# Redesigning a nanobody against a Mur ligase middle domain protein

The target was a Mur ligase middle domain protein from Monoglobus: MIRINNSLIINAESPNEIKNVIIDDLDIITCGLSLKSSVTASSIDDSGFLYCIQRGFSTCGSDEIILPQEFKIGWDKKAENIYPCLELVTLMLVSGKTPDEISENIYFYN

The starting nanobody, numbered sequentially like the target, was: DVQLQASGGGSVQAGGSLRLSCVASQNLDNANSVGWYRQVPGSQRERVALIFDEGVIYAGSVEGRFTISRDNAKNSIYLQMNNLKPEDSAVYYCRAQYPRGYWGQGTQVTVSS

Folding the sequences together gives this model.
């Protein structure tokens, strides 16, 4: 679970972690593998995955909103656990990196 | 803009029940989270119940007594409150996140001894 600005990036498989957060009006961003999560992955293979935004979220300190879209992320081999990859890409977006910057410059070694 | 209309508050004796309703002006399928909060004057707003993705969480003080639910066909969020106690007296606010949070106007719940 990661807090950045007023956003809280959560692994959808660990919902009870939010009970310990004392700031109650944070904007939730869930990383998951279902249609319900804010972000997900598809087209997962040995070369990478498609990072998918299913619902928009705030970026750059809440002044901007990134809209539903998708972009490719590369890795050397399929990760056993994709959630750290999803969380890190989400963190980069919330921090103000663009999809193009992330897709062109980020590569996971698993 | 998103509008949320809360209703269902009122006065009730301790041990009683109330059901709060909140109607959203936008499709709840687009919300990253929906929930109910409460506030007593002079205190911080407290999270009572939250739905996000497939998860539901409750404040410890209401767990087992309150049930949050939603009906996406009616764009509505509900809070069933059973076995009410005087300490549950507060203004109750619904919140929906699209992706920023939007608040309902609040509905007063008053529980008498």
């Amino acid at each position: 679970m990661i807090r950045i600005n007023n956003s809280l990036i959560i692994n959808a498989e660990s919902p009870n972690e939010i009970k310990n957060v004392i700031i109650d009006d944070l904007d939730i961003i869930t990383c998951g593998l279902s249609l319900k999560s804010s972000v997900t992955a598809s087209s997962i293979d040995d070369s990478g995955f498609l990072y998918c935004i299913q619902r928009g979220f705030s970026t750059c300190g809440s002044d901007e909103i990134i809209l539903p879209q998708e972009f490719k992320i590369g890795w050397d081999k399929k990760a056993e656990n994709i959630y750290p990859c999803l969380e890190l890409v989400t963190l980069m977006l919330v921090s103000g990196k663009t999809p193009d910057e992330i897709s062109e410059n980020i590569y996971f070694y698993n | 803009d998103v509008q949320l209309q809360a209703s269902g508050g009122g006065s009730v004796q301790a041990g009683g029940s109330l059901r709060l309703s909140c109607v959203a002006s936008q499709n709840l399928d687009n919300a990253n989270s929906v929930g109910w909060y409460r506030q007593v004057p002079g205190s911080q707003r407290e999270r009572v119940a939250l739905i996000f993705d497939e998860g539901v969480i409750y404040a410890g003080s209401v767990e087992g007594r309150f049930t949050i639910s939603r009906d996406n066909a009616k764009n509505s969020i509900y809070l069933q409150m059973n076995n009410l106690k005087p300490e549950d007296s507060a203004v109750y606010y619904c919140r929906a996140q699209y992706p920023r949070g939007y608040w309902g106007q609040g509905t007063q719940v008053t529980v008498s001894s």

All structures and binding outcomes here were predicted by computation, and none was measured.

## Aspartate 29 to arginine and serine 33 to isoleucine

Against the starting design, our first template, this pair gave weaker predicted binding. In the binder's CDR1 loop, Asp29 had grazed target Arg55, and Ser33 had grazed target Ile28. The variant could not be placed reliably, so charge repulsion and crowding remained guesses.

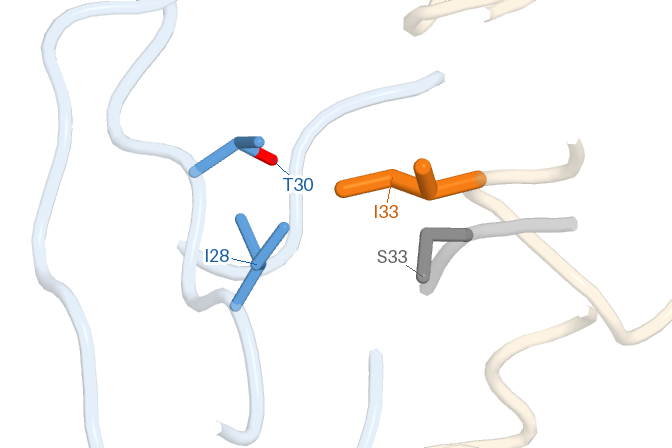
Serine 33 to isoleucine near target Ile28 and Thr30, with the old side chain gray, the new one orange and target residues blue. Here and below, any dashes link polar atoms that lie close in one sampled model; the text goes by what most predictions agree on, which may be fewer bonds.

## Serine 33 to glycine

With only serine 33 changed to glycine, the binder was expected to bind less strongly. Again, no dependable pose emerged. Serine's faint contact with target Ile28 hardly explained that, though glycine may have loosened the loop.

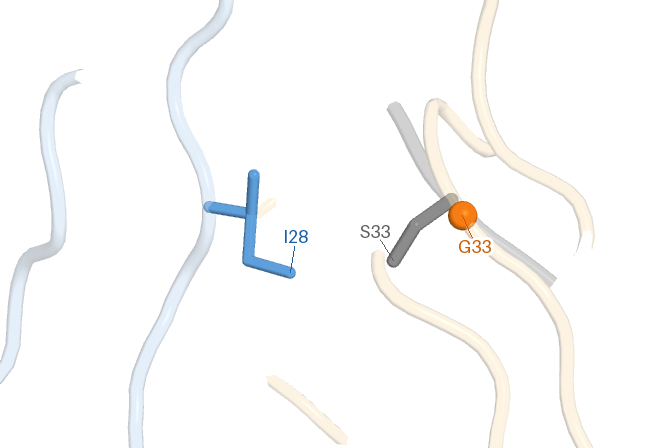
Serine 33 to glycine beside target Ile28.

## Glutamate 54 to aspartate

When glutamate 54 became aspartate, the computed verdict was improvement. In CDR2, glutamate had rested against target Lys36; aspartate kept that contact and added a salt bridge. The charge was the same, but a side chain one carbon shorter apparently placed it better. This became the template.

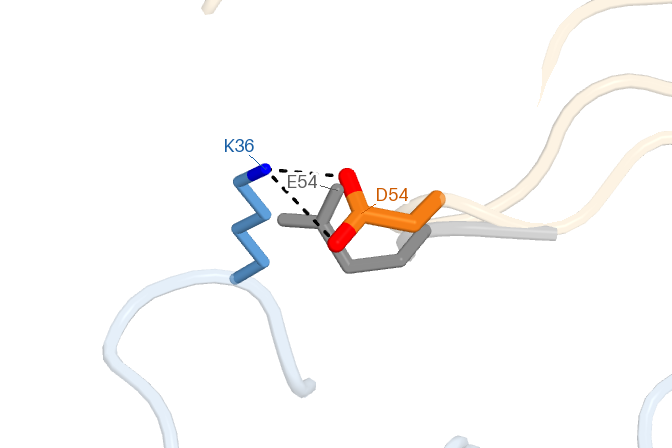
Glutamate 54 to aspartate beside target Lys36.

## Asparagine 30 to threonine and aspartate 54 to isoleucine

As for this pair, the binder ended up with worse predicted binding. Its position 30 only brushed target Arg55 either way. Isoleucine, however, gave up the packing and salt bridge with target Lys36 and scarcely reached target Ala12. That loss probably outweighed a new bridge from binder Arg100 to target Asp63.

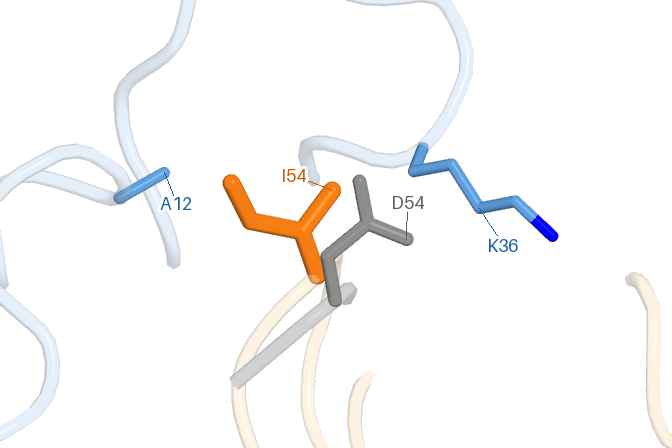
Aspartate 54 to isoleucine near target Ala12 and Lys36.

## Aspartate 29 to serine and aspartate 54 to glutamate

Compared with the template, this step was modelled as weaker. It removed a charge near target Arg55 and undid the substitution that had bridged to target Lys36. No reliable pose remained, and since the starting binder had docked with Glu54, that reversal was probably only part of the story.

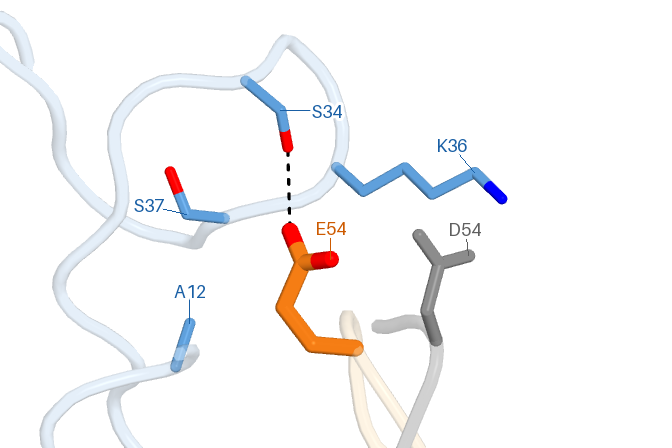
Aspartate 54 to glutamate near target Ala12, Ser34, Lys36 and Ser37.

## Leucine 50 to tyrosine and glutamine 97 to tyrosine

Given these two tyrosines, the binder was predicted to bind far less strongly. Both original residues had packed against target Ile28, and binder Gln97 had also hydrogen-bonded to its backbone and touched target Asp27. Perhaps two rings overcrowded this strand, but there was no trustworthy pose to check.

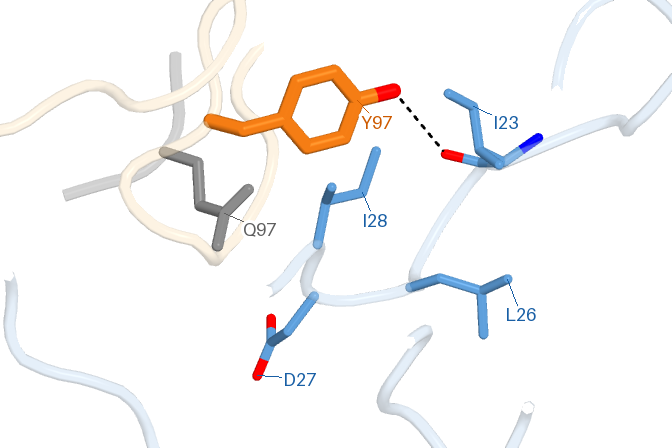
Glutamine 97 to tyrosine near target Ile23, Leu26, Asp27 and Ile28.

## Proline 99 to threonine

Once proline 99 became threonine, the predicted verdict was a large improvement. This CDR3 position still lay against target Gly56, Phe57 and Ile65, but its backbone now made two hydrogen bonds with target Ser58. Why? Proline has no backbone amide hydrogen, so replacing it plausibly supplied a missing donor. Binder Tyr37 and Arg47 also gained contacts with target Asp24, and Thr99 joined the template.

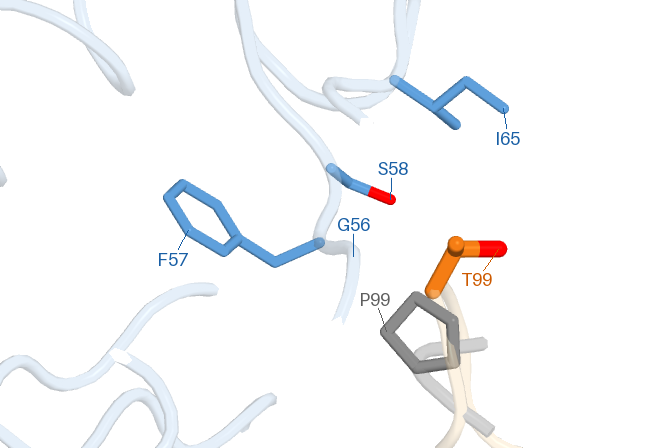
Proline 99 to threonine with target Gly56, Phe57, Ser58 and Ile65.

## Serine 33 to asparagine and isoleucine 57 to serine

As for these substitutions, modelled binding ended up worse. Binder position 33 packed against target Ile28 before and after. In CDR2, Ile57 had covered Ile18 and Lys19 on a target helix, whereas the smaller serine reached only Ile18. The recently gained contacts with target Asp24 also disappeared.

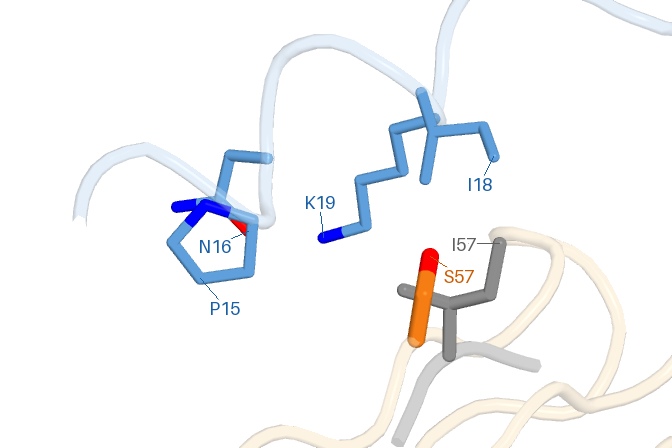
Isoleucine 57 to serine near target Pro15, Asn16, Ile18 and Lys19.

## Arginine 95 to valine and tyrosine 98 to histidine

Set against the template, this CDR3 pair was far weaker in predicted binding. Binder Arg95 had formed a salt bridge with target Asp27 and hydrogen bonds to the target backbone at Asp25 and Leu26. Binder Tyr98 had merely skimmed target Gly56. Valine's side chain can make none of those bonds, so I suspected the arginine's loss, although the substitutions were never separated and the variant's placement was uncertain.

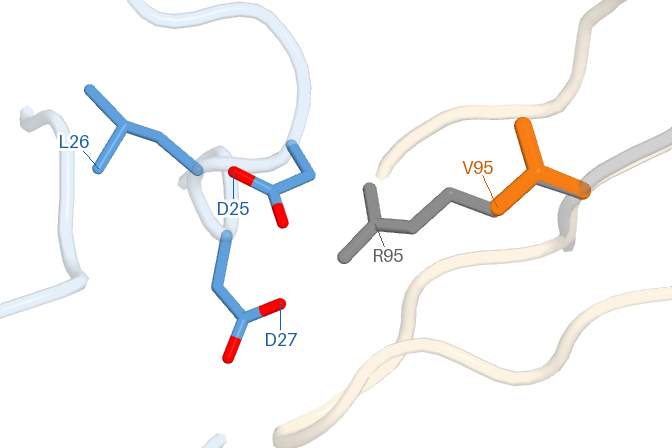
Arginine 95 to valine, laid onto the earlier design's pose, with target Asp25, Leu26 and Asp27.

## Serine 33 to asparagine

Edited by serine 33 to asparagine alone, the binder was expected to bind less strongly. Asparagine still met target Ile28, and binder Ala31 gained a bond to target Arg55. But binder Phe52 lost target Ile28 and Thr30, and binder Arg47 lost a hydrogen bond to target Asp24. The larger residue seemed to unsettle the interface, so the earlier setback could not be blamed solely on Ser57 in the binder.

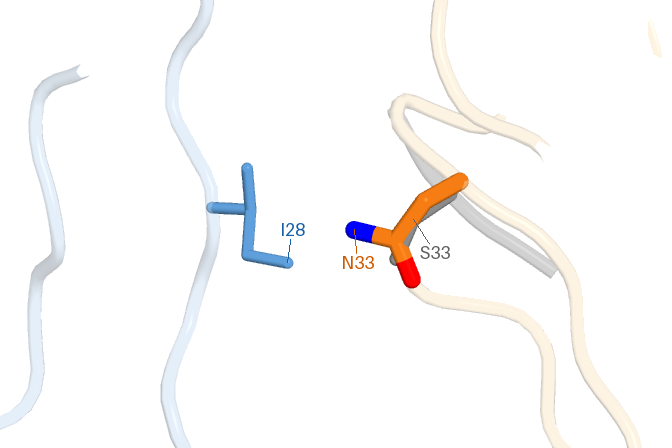
Serine 33 to asparagine beside target Ile28.

## Aspartate 54 to tyrosine

With aspartate 54 to tyrosine introduced, the computed verdict was impairment. The ring spread over target Ile10, Asn11, Ala12, Pro15 and Thr30, and the tyrosine hydrogen-bonded to the target backbone at Cys31 and Gly32. Contacts around target Arg55 shifted too. All that new contact apparently failed to repay the lost salt bridge with target Lys36.

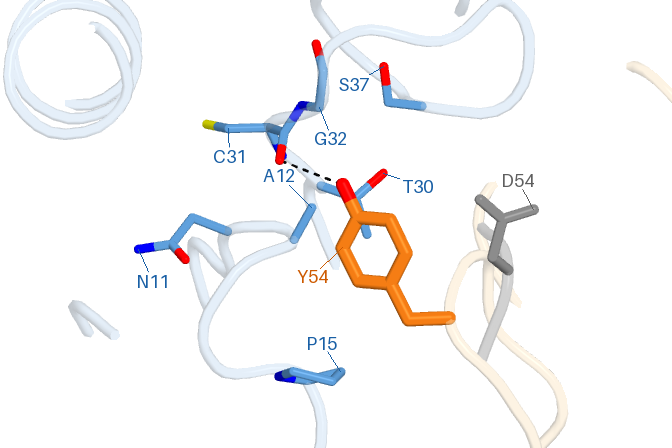
Aspartate 54 to tyrosine among target Asn11, Ala12, Pro15, Thr30, Cys31 and Gly32.

## Asparagine 30 to leucine

As for asparagine 30 to leucine, predicted binding ended up about as before. Polar or greasy, this side chain hardly reached target Arg55, so presumably little was at stake. The template kept its asparagine.

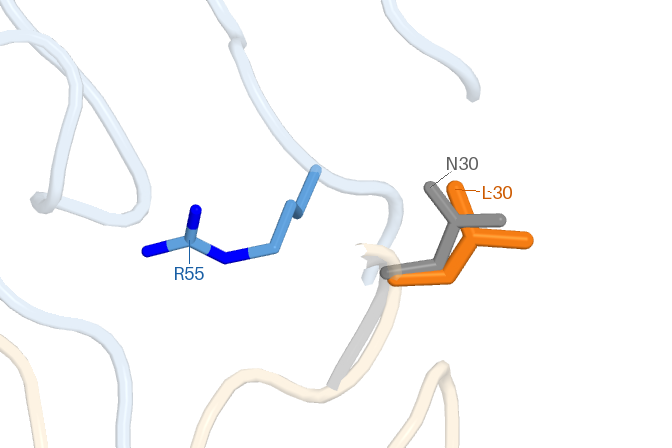
Asparagine 30 to leucine near target Arg55.

## Glycine 55 to aspartate and threonine 99 to alanine

Relative to the template, this pair was computed to bind far more strongly. In CDR2, Asp55 settled against target Pro15, which glycine had only grazed. Binder Ala99 preserved threonine's packing and backbone bonds to target Ser58, suggesting that the hydroxyl was dispensable. Elsewhere, binder Tyr37 gained target Asp25 and binder Asp53 bonded to target Ser37, while binder Arg95 lost its bond to target Asp25. Neither substitution could claim the credit alone, and both were carried forward.

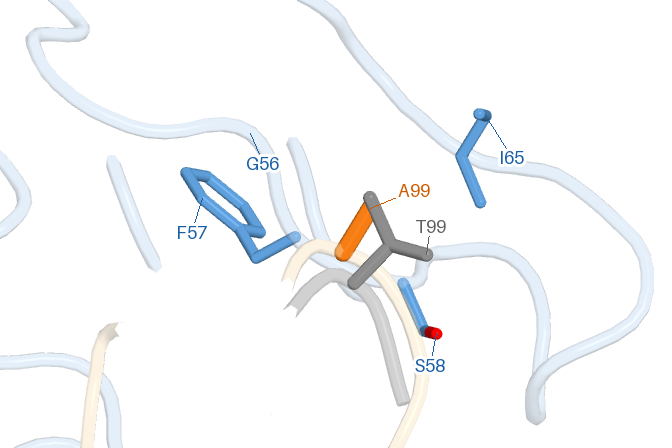
Threonine 99 to alanine with target Gly56, Phe57, Ser58 and Ile65.

## Asparagine 30 to serine and glycine 101 to serine

With these two serines, the binder was predicted to bind more strongly. Its position 30 stayed at the fringe of target Arg55. In CDR3, however, Ser101 added a hydrogen bond to target Asp27, which glycine had scarcely touched, and binder Arg95 recovered its bond to target Asp25. That made Ser101 the likelier contributor, though it was not tested alone. Both entered the template.

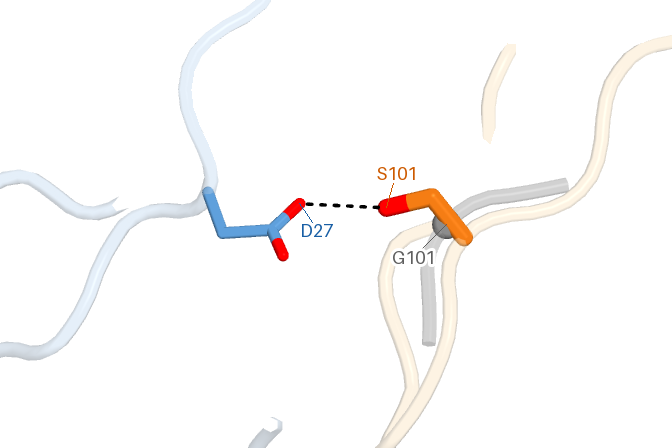
Glycine 101 to serine beside target Asp27.

## Phenylalanine 52 to isoleucine and tyrosine 98 to arginine

When this pair went in, the modelled verdict was impairment. Binder Phe52 had spanned target Pro15, Ile18, Ile28 and Thr30; isoleucine held only Ile28. Binder position 98 remained marginal beside target Gly56. Losing the broad ring probably mattered most, along with binder Tyr37 releasing target Asp24, despite a salt bridge gained between binder Glu63 and target Lys19.

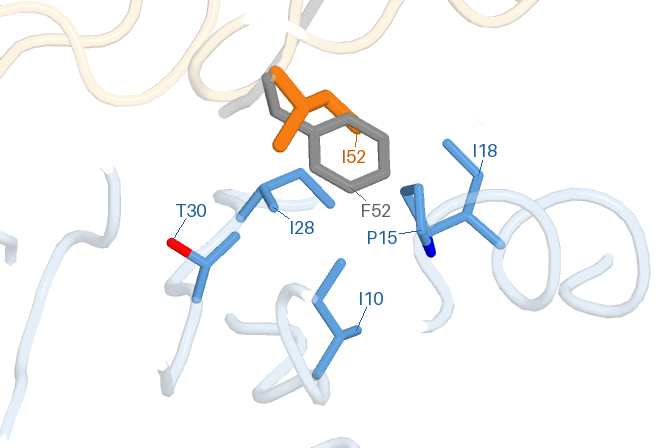
Phenylalanine 52 to isoleucine among target Ile10, Pro15, Ile18, Ile28 and Thr30.

## Arginine 100 to threonine

As for arginine 100 to threonine, the binder was expected to bind about as well as before. This CDR3 arginine had hydrogen-bonded to the target backbone at Ser62 and Asp63 and leaned on target Ile65. Threonine only skimmed target Ser58 and Ile65. The contacts did not explain this tolerance, and the template stayed unchanged.

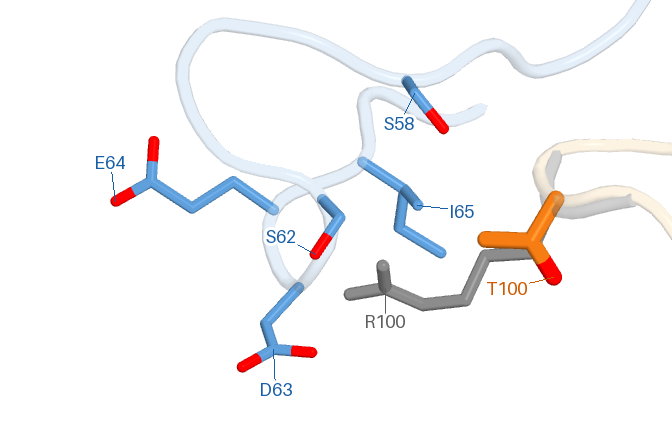
Arginine 100 to threonine near target Ser58, Ser62, Asp63, Glu64 and Ile65.

## The substitutions carried forward

The best design overall was: DVQLQASGGGSVQAGGSLRLSCVASQNLDSANSVGWYRQVPGSQRERVALIFDDDVIYAGSVEGRFTISRDNAKNSIYLQMNNLKPEDSAVYYCRAQYARSYWGQGTQVTVSS

It combined asparagine 30 to serine, glutamate 54 to aspartate, glycine 55 to aspartate, proline 99 to alanine and glycine 101 to serine. Its interface was confidently modelled, and its predicted binding was far better than at the start.

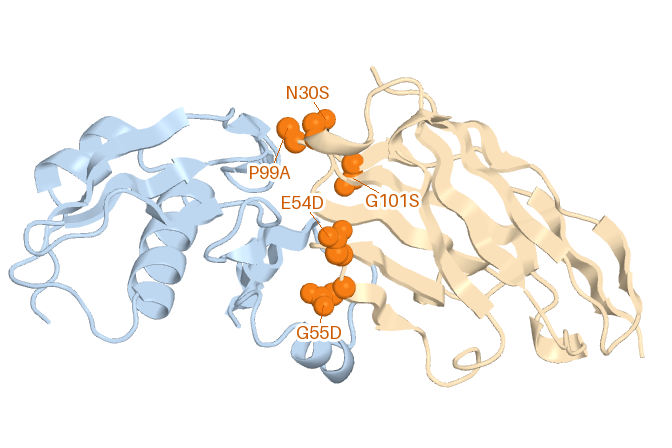
The whole final complex, with the target pale blue, the binder pale orange and the substituted side chains as orange spheres.

So what did this target want? The predictions favored well-placed charges: binder Asp54 against target Lys36, and binder Arg95 against target Asp27, supported by the hydroxyl of binder Ser101. They favored a broad aromatic ring at binder position 52, with binder Leu50, Ile57 and Gln97 completing the cover over target Ile18 and Ile28. At binder position 99, they preferred a small residue whose backbone could pair with target Ser58. The best design also set Asp55 against target Pro15 and kept framework Tyr37 and Arg47 on target Asp24.

Binder positions 30 and 100 looked tolerant. The predictions argued against proline at binder position 99, every tested replacement of its Ser33 or Asp54, paired tyrosines at 50 and 97, and the pairs that removed its Phe52 or Arg95.